The target is a TRASH transcription regulator C-terminal archaeal domain-containing protein from Planctomycetota.

Target sequence: MPPQAVAQQQTMTHQPAVASSGGVINHKLCPVMGEPLGSMGDPVPVTVGGETLFVCCRGCVKKVKADPAKYFAIARNE

Starting nanobody, numbered sequentially along the chain: QVQLQESGGGLVQAGGSLRLSCAASGITLSINNTAWYRQTPGKQRERIAIITTGGRTYYVDSVKGRFTISRDDAKNTMYLQMNSLIPEDTAVYYCNLMMLTYDDVDEFWGRGTQVTVSS

Structure prediction before any mutation:
């Protein structure tokens, strides 16, 4: 079912952007280790500032929380 | 004592090629996940390629098809082959190693090597 795109967030010239799914970033690799998600057990979600990414193991959670800008950028630019 | 040392940077014309090397001592590359990052002034350091312990490789879109990460386990050295270079590839390139410990990830970094692509 498509989202209701009529409620666009237009603060600029126009709105070509596609709506995200509630701040969850779509990525296949752990931004910390580069391992495929699921290869080291169930992916672990990490939420910072209303955005969520996944890591391959619990050991990566601290890294994301210590430098969210770095790892969220890696996840977005996968 | 862990040391990562990059080499192979320099000035190259657009369309050219360079091969970067990252020699490791005090730590074994093949049993850790390793990566190349680059940084331009005023921007955040960007991870552009990664090779896992299993030998799988992943790239960001801006370098995919032009750059190749590889590892020579006998020499304990990681490489970045950079082809079809463009001025936007101008950056300091860093070697990175990620060692998974019990409850954290320890990162090790080289000092960086400058790559300058002239138009």
């Amino acid at each position: 079912m498509p989202p209701q795109a009529v409620a666009q967030q237009q603060t600029m010239t126009h709105q070509p952007a596609v709506a995200s799914s509630g701040g969850v970033i779509n990525h296949k690799l752990c931004p910390v280790m580069g391992e495929p998600l699921g290869s080291m057990g169930d992916p672990v979600p990490v939420t910072v500032g209303g955005e969520t990414l996944f890591v391959c193991c619990r050991g990566c959670v601290k890294k994301v929380k210590a430098d969210p800008a770095k790892y969220f950028a890696i996840a977005r630019n996968e | 004592q862990v040391q990562l040392q990059e080499s192979g940077g320099g000035l190259v014309q657009a369309g050219g090629s360079l091969r970067l090397s990252c020699a490791a001592s005090g730590i074994t590359l093949s049993i850790n996940n390793t990566a190349w990052y680059r940084q331009t002034p005023g921007k955040q350091r960007e991870r552009i390629a990664i090779i896992t312990t299993g030998g799988r490789t992943y790239y960001v879109d801006s370098v995919k098809g032009r750059f190749t990460i590889s590892r020579d386990d006998a020499k304990n050295t990681m490489y970045l082959q950079m082809n079809s270079l463009i001025p936007e590839d101008t950056a300091v390139y860093y070697c990175n190693l990620m060692m998974l410990t019990y409850d954290d990830v320890d990162e090790f970094w080289g000092r960086g090597t400058q790559v300058t692509v002239s138009s």

All structures and binding effects described here are computed predictions, not measurements.

## Tryptophan at 98

The first variant made the edit M98W in the binder's CDR3, where the methionine had packed against M33 in a target loop. The edit was predicted to be very harmful, and the starting design remained the incumbent. No reliable bound pose emerged, perhaps because the large, rigid indole could not fit where a flexible chain had lain.

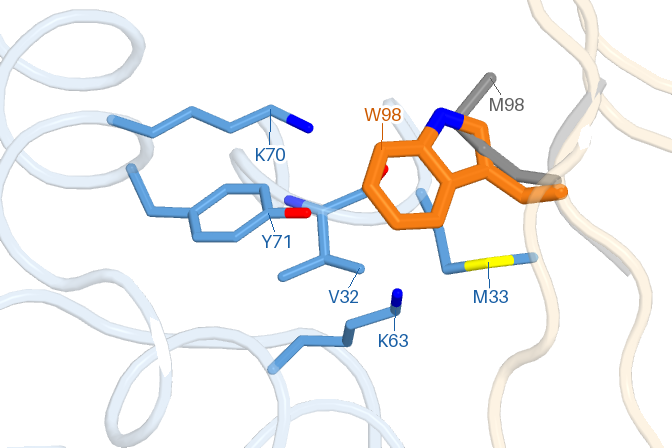
M98W near target V32, M33 and K63, with the old side chain gray, the new one orange and target residues blue. In every panel, a dashed line is a polar contact in that particular model; the text follows the consensus of the predictions, so the two can differ.

## Edits across the three CDRs

Next came N33L+I50L+V105Y+E107V. Binder N33 had hydrogen-bonded to target E35 and the backbone of M33, while I50 lay against target G34. V105 had packed on target V32, M33, C60 and K63, and E107 had formed salt bridges with target K63 and K70.

By the score, this variant was inferior. The pose shifted: the new leucines reached only target M40, Y105 rested on G59, C60 and K63, and V107 had no steady partner. Binder R47 traded its backbone hydrogen bonds for a salt bridge to target E35. Losing polar anchors may have let the binder slide, though no single edit could be blamed.

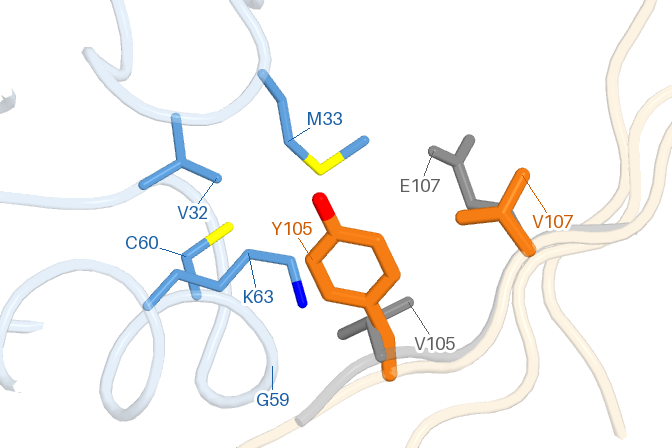
V105Y and E107V near target G59, C60 and K63, with the old binder laid onto the new pose.

## Position 52 and the end of CDR3

In T52H+D103A+V105T+E107Q, the binder's T52 had packed on target E35, and D103 had grazed target G59 and K62. V105 and E107 had held the contacts just described. The combination was predicted to do great harm, leaving no trustworthy pose. Threonine made a hydrophobic contact point polar and glutamine removed a charge facing lysines, either of which might have contributed.

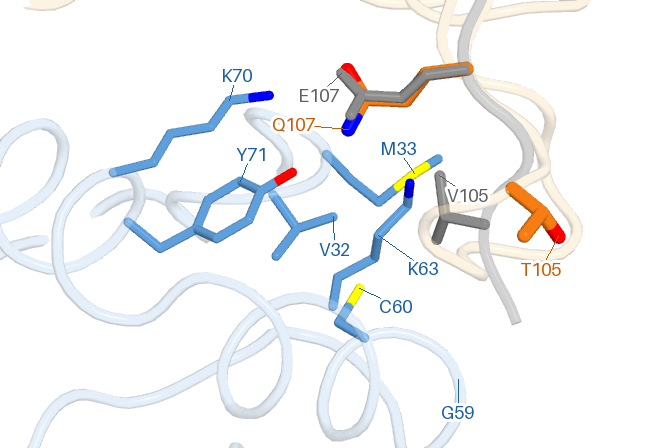
V105T and E107Q near target V32, M33, K63 and K70, laid onto the earlier pose.

## Lysine at 107

E107K changed only the binder glutamate that paired with target K63 and K70 and hydrogen-bonded to Y71. The variant was far inferior by the score, and the model could not place it with confidence. A positive charge facing two lysines would probably be repelled. Together with the valine and glutamine variants, this suggested a need for an acid here.

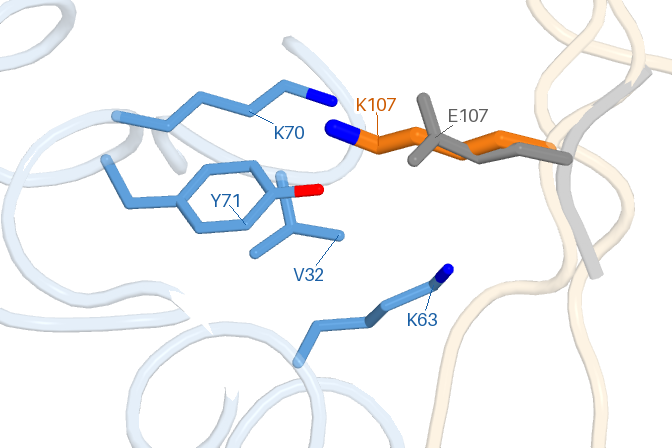
E107K near target K63, K70 and Y71, laid onto the earlier pose.

## Proline in CDR2

T53P replaced a binder threonine that only brushed target E35. The predicted harm was large, with no dependable pose. So faint a contact did not explain the result, but proline restricts the backbone and lacks an amide hydrogen, so it may have distorted CDR2.

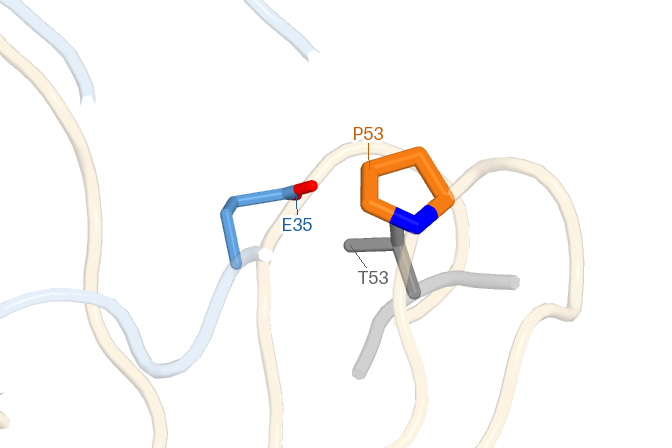
T53P beside target E35.

## Phenylalanine at 100

The binder's L100, in CDR3, had packed on target M33 and C57. Its edit, L100F, proved far inferior by the score. No convincing complex formed, which hinted that a broad, stiff ring fitted poorly between these loop residues despite being hydrophobic.

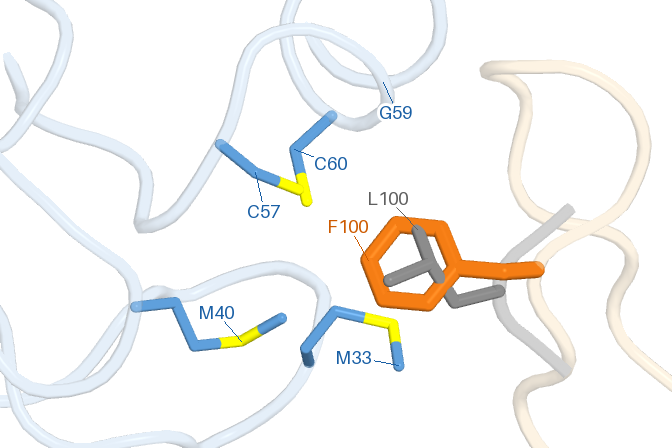
L100F near target M33, M40 and C57.

## Leucine at 52

T52L exchanged the CDR2 threonine lying against target E35 for a longer, nonpolar side chain. This edit was predicted to be helpful, and the variant became the incumbent. L52 kept the contact with target E35 and added G34. Glycine leaves its backbone exposed, and leucine probably covered that stretch of loop more fully than threonine could.

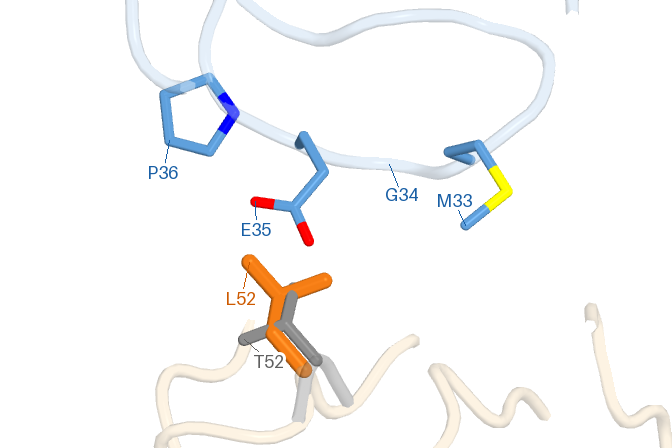
T52L beside target G34 and E35.

## Serine at 54, isoleucine at 98

G54S+M98I paired an edit at a CDR2 glycine, which had no steady target contact, with one at the binder methionine lying on target M33. The variant was far superior by the score and took over as incumbent.

S54 stayed clear of the target, and I98 still packed on M33. Elsewhere, binder R47 packed on target I74 and V105 reached target G59. The compact, branched isoleucine may have seated the interface better, but serine could have helped by shaping CDR2, and the edits were never tested apart.

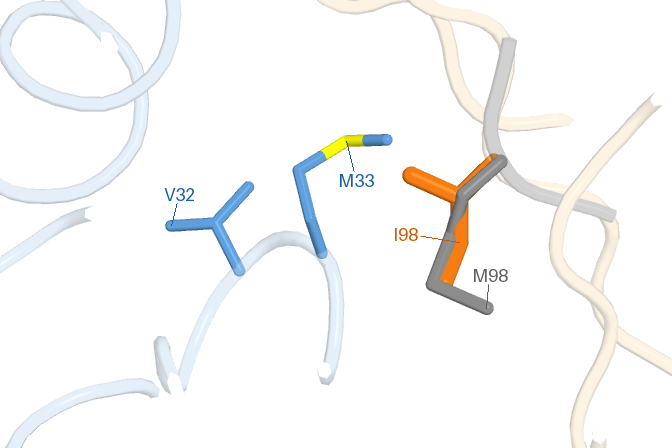
M98I near target V32 and M33.

## Two threonines

T34M+T101S altered binder residues in CDR1 and CDR3, neither of which touched the target steadily. The pair was predicted to be harmless but brought no clear gain, so the incumbent stayed. Neither new side chain found a partner, consistent with the flat result, although binder V105 lost touch with target C60.

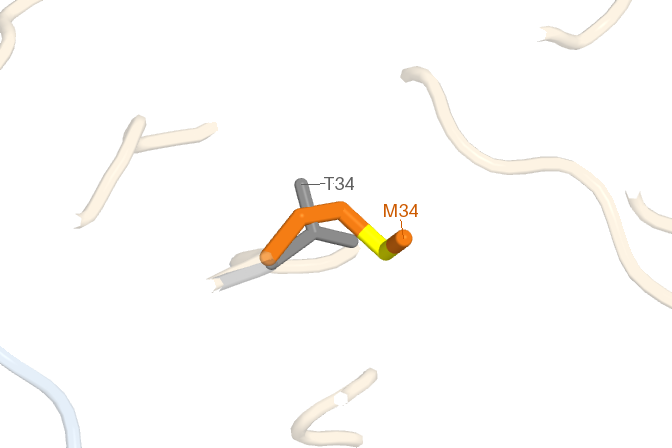
T34M, with no target residue close enough to be drawn.

## Lysine at 100

L100K replaced a binder leucine that by now packed only on target M33. The score judged this variant inferior, and it was set aside. Yet K100 reached more of the target, lying along M33, M40 and C57. Placing a charge among nonpolar residues may have cost more than the extra packing returned in this design.

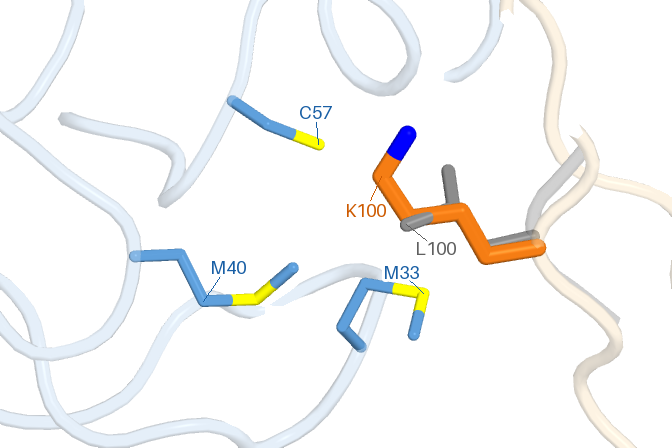
L100K against target M33, M40 and C57.

## Four edits in CDR2 and CDR3

The next variant was L52Y+I98P+L100E+D103M. Binder L52 had covered target G34 and E35, I98 and L100 had both rested on target M33, and D103 had lightly touched G59 and K62. These edits were predicted to be severely harmful, and no credible pose remained. Proline could have disturbed the base of CDR3, or tyrosine crowded the target loop, but the causes could not be separated.

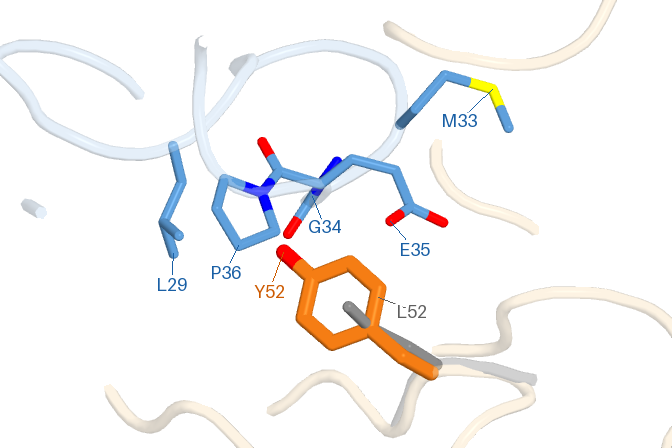
L52Y near target G34, E35 and P36, laid onto the earlier pose.

## Methionine at 58, phenylalanine at 105

Y58M+V105F edited the CDR2 tyrosine lying on target L29 and the CDR3 valine nestled among target V32, M33, G59, C60 and K63. By the score, the result was far inferior.

The binder adopted a different pose, with M58 on target S39 and F105 retaining the valine's partners except C60. Both variants with an aromatic ring at 105 had now moved the binder, suggesting limited room there, though both carried other edits.

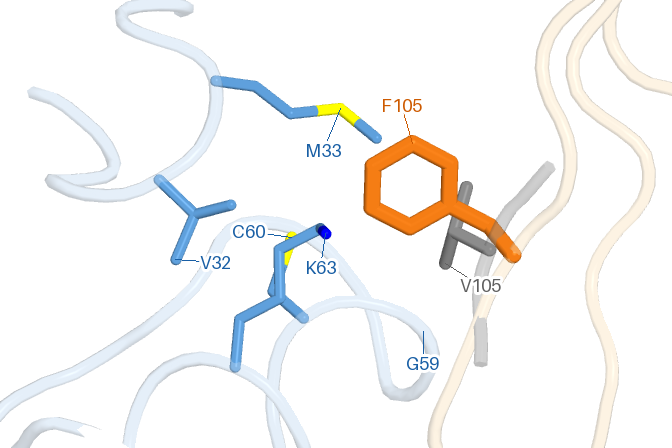
V105F near target V32, M33, G59 and K63, with the old binder laid onto the new pose.

## Positions 29, 34, 57 and 100

L29I+T34M+T57A+L100K combined edits at three binder positions lacking steady target contacts with another change to the leucine on target M33. This variant was superior by the score and became the incumbent, carrying all four edits forward.

K100 again packed on target M33, M40 and C57, the other three stayed out of contact, and binder Y37 lost its contact with target I74. The contacts did not explain the gain. Since L100K alone had been predicted to be harmful, its companions presumably mattered, perhaps by adjusting the binder's loops.

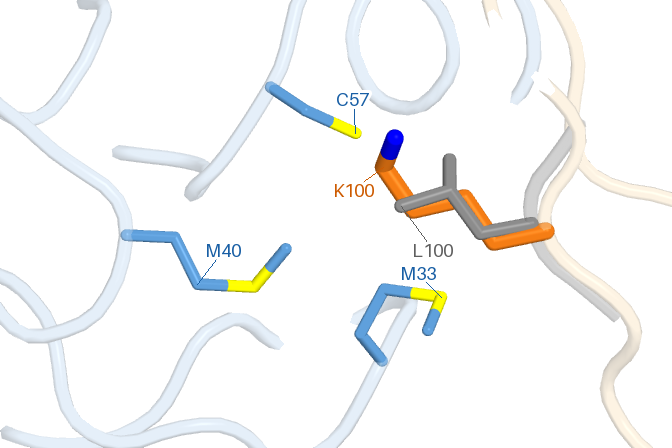
L100K beside target M33, M40 and C57.

## Glycine at 33

N33G removed the CDR1 side chain that hydrogen-bonded to target E35 and the backbone of M33. The edit was predicted to be harmful. Glycine made no steady contact, and binder D103 also lost a backbone hydrogen bond to target K62. The asparagine's amide had probably helped hold the target loop in register.

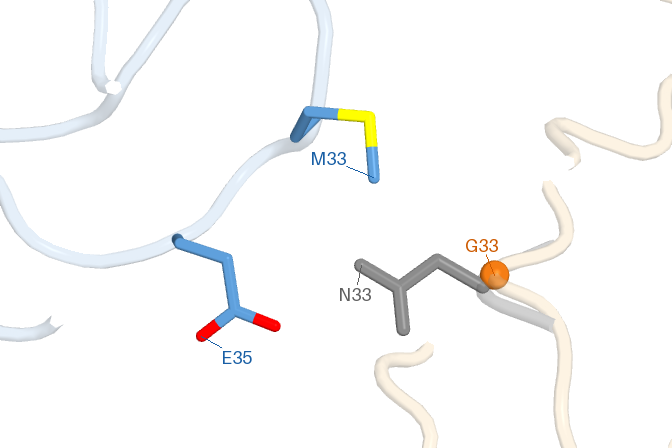
N33G near target M33 and E35.

## Glutamine at 52, glycine at 98

L52Q+I98G changed the binder residues packed on target G34 and E35 and on target M33, respectively. The variant came out far inferior by the score.

Q52 hydrogen-bonded to the backbone of target G34, but G98 scarcely reached M33. Binder E107 also lost its salt bridge to target K63, and D103 its bond to K62. The new hydrogen bond apparently could not make up for the lost packing and a loosened CDR3.

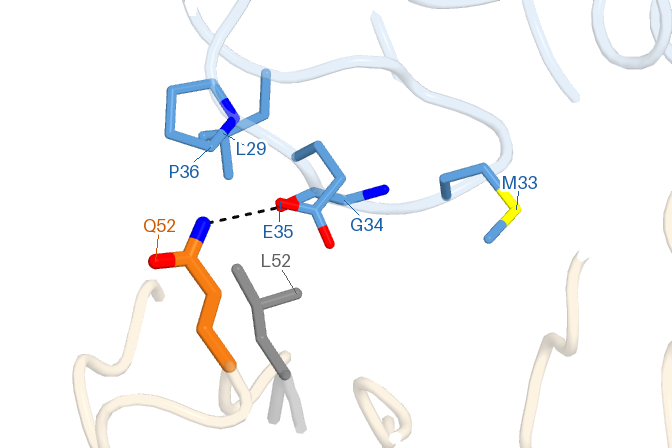
L52Q near target G34, E35 and P36.

## Threonine at 33, arginine at 58

N33T+Y58R replaced the binder asparagine bonded to target M33 and E35, along with the tyrosine on target L29. The prediction was one of substantial harm.

T33 packed on target M33 without the hydrogen bonds, while R58 still lay on L29. Binder R47 regained a bond to the backbone of target V32, but V105 lost that residue and D103 lost its bond to K62. The missing amide was a likely factor, as with glycine, and arginine may have added to the cost.

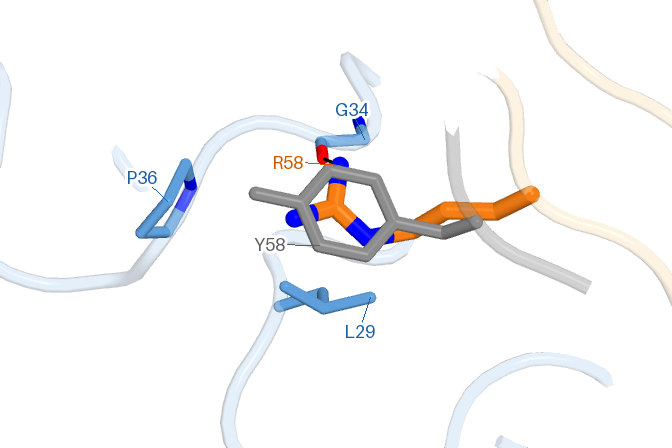
Y58R near target L29, G34 and P36.

## Arginine at 50

I50R edited a CDR2 isoleucine that only skimmed target M33 and G34. By the score the variant was far inferior, and its pose could not be predicted reliably. Light contact need not mean spare room: a long, charged side chain may have been unable to fit beneath the target loop.

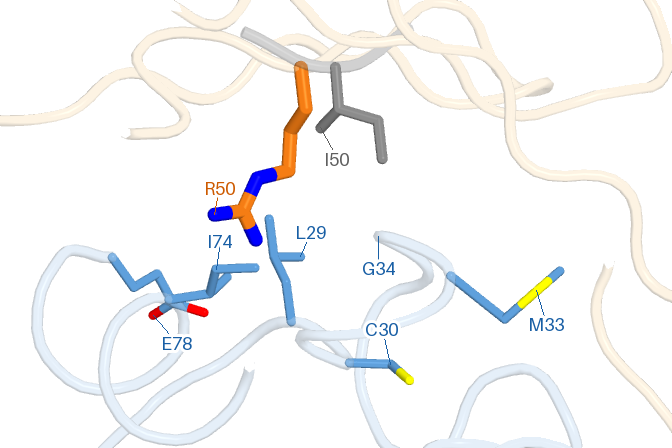
I50R near target L29, M33 and G34.

## Glutamate at 104

D104E lengthened the CDR3 acid that formed a salt bridge with target K62. The edit was predicted to be harmless, with no real advantage, and was not kept. E104 preserved the bridge, although binder D103 lost its backbone bond to the same lysine. The flexible lysine could probably accommodate either acid.

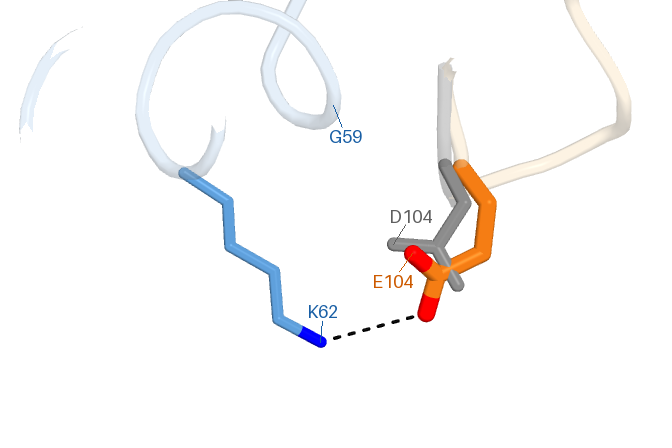
D104E near target G59 and K62.

## What the target wants

The best design overall carried L29I+T34M+T52L+G54S+T57A+M98I+L100K. It was far superior to the start by the score, and its interface was predicted with confidence.

Final sequence: QVQLQESGGGLVQAGGSLRLSCAASGITISINNMAWYRQTPGKQRERIAIILTSGRAYYVDSVKGRFTISRDDAKNTMYLQMNSLIPEDTAVYYCNLIMKTYDDVDEFWGRGTQVTVSS

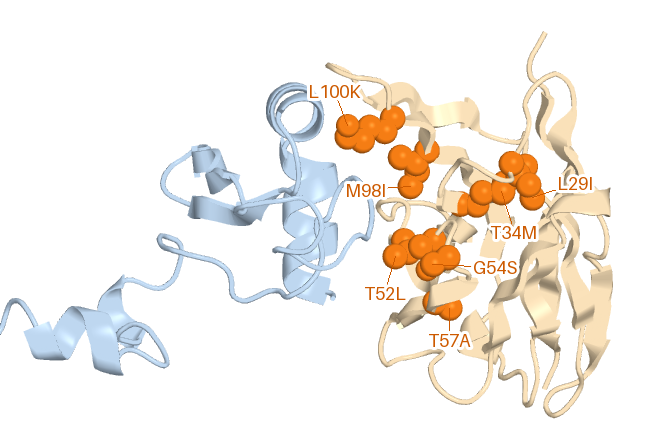
The final complex, with the target pale blue, the binder pale orange and side chains differing from the start as orange spheres.

The predictions favored moderately sized nonpolar side chains around the target loop from V32 to E35: the binder's L52 over G34 and E35, I98 on M33, and V105 between that loop and the helix bearing K63. Binder N33 supplied hydrogen bonds to the loop, and Y58 covered target L29. Lysine at binder position 100 was favored only alongside other edits.

Facing the target's helical lysines, the predictions favored acids: binder E107 for K63 and K70, and either aspartate or glutamate at 104 for K62. The framework contributed too, with binder Y37 on target K70, R47 on I74 and the P31 backbone, and Q44 and E46 hydrogen-bonded to the A69 backbone and N77, respectively.

The clearest binder changes to avoid, each predicted to be harmful alone, were tryptophan at 98, phenylalanine at 100, arginine at 50, proline at 53, glycine at 33 and lysine at 107. Aromatic rings at 52 and 105 also looked unfavorable, though they were only tried in combination.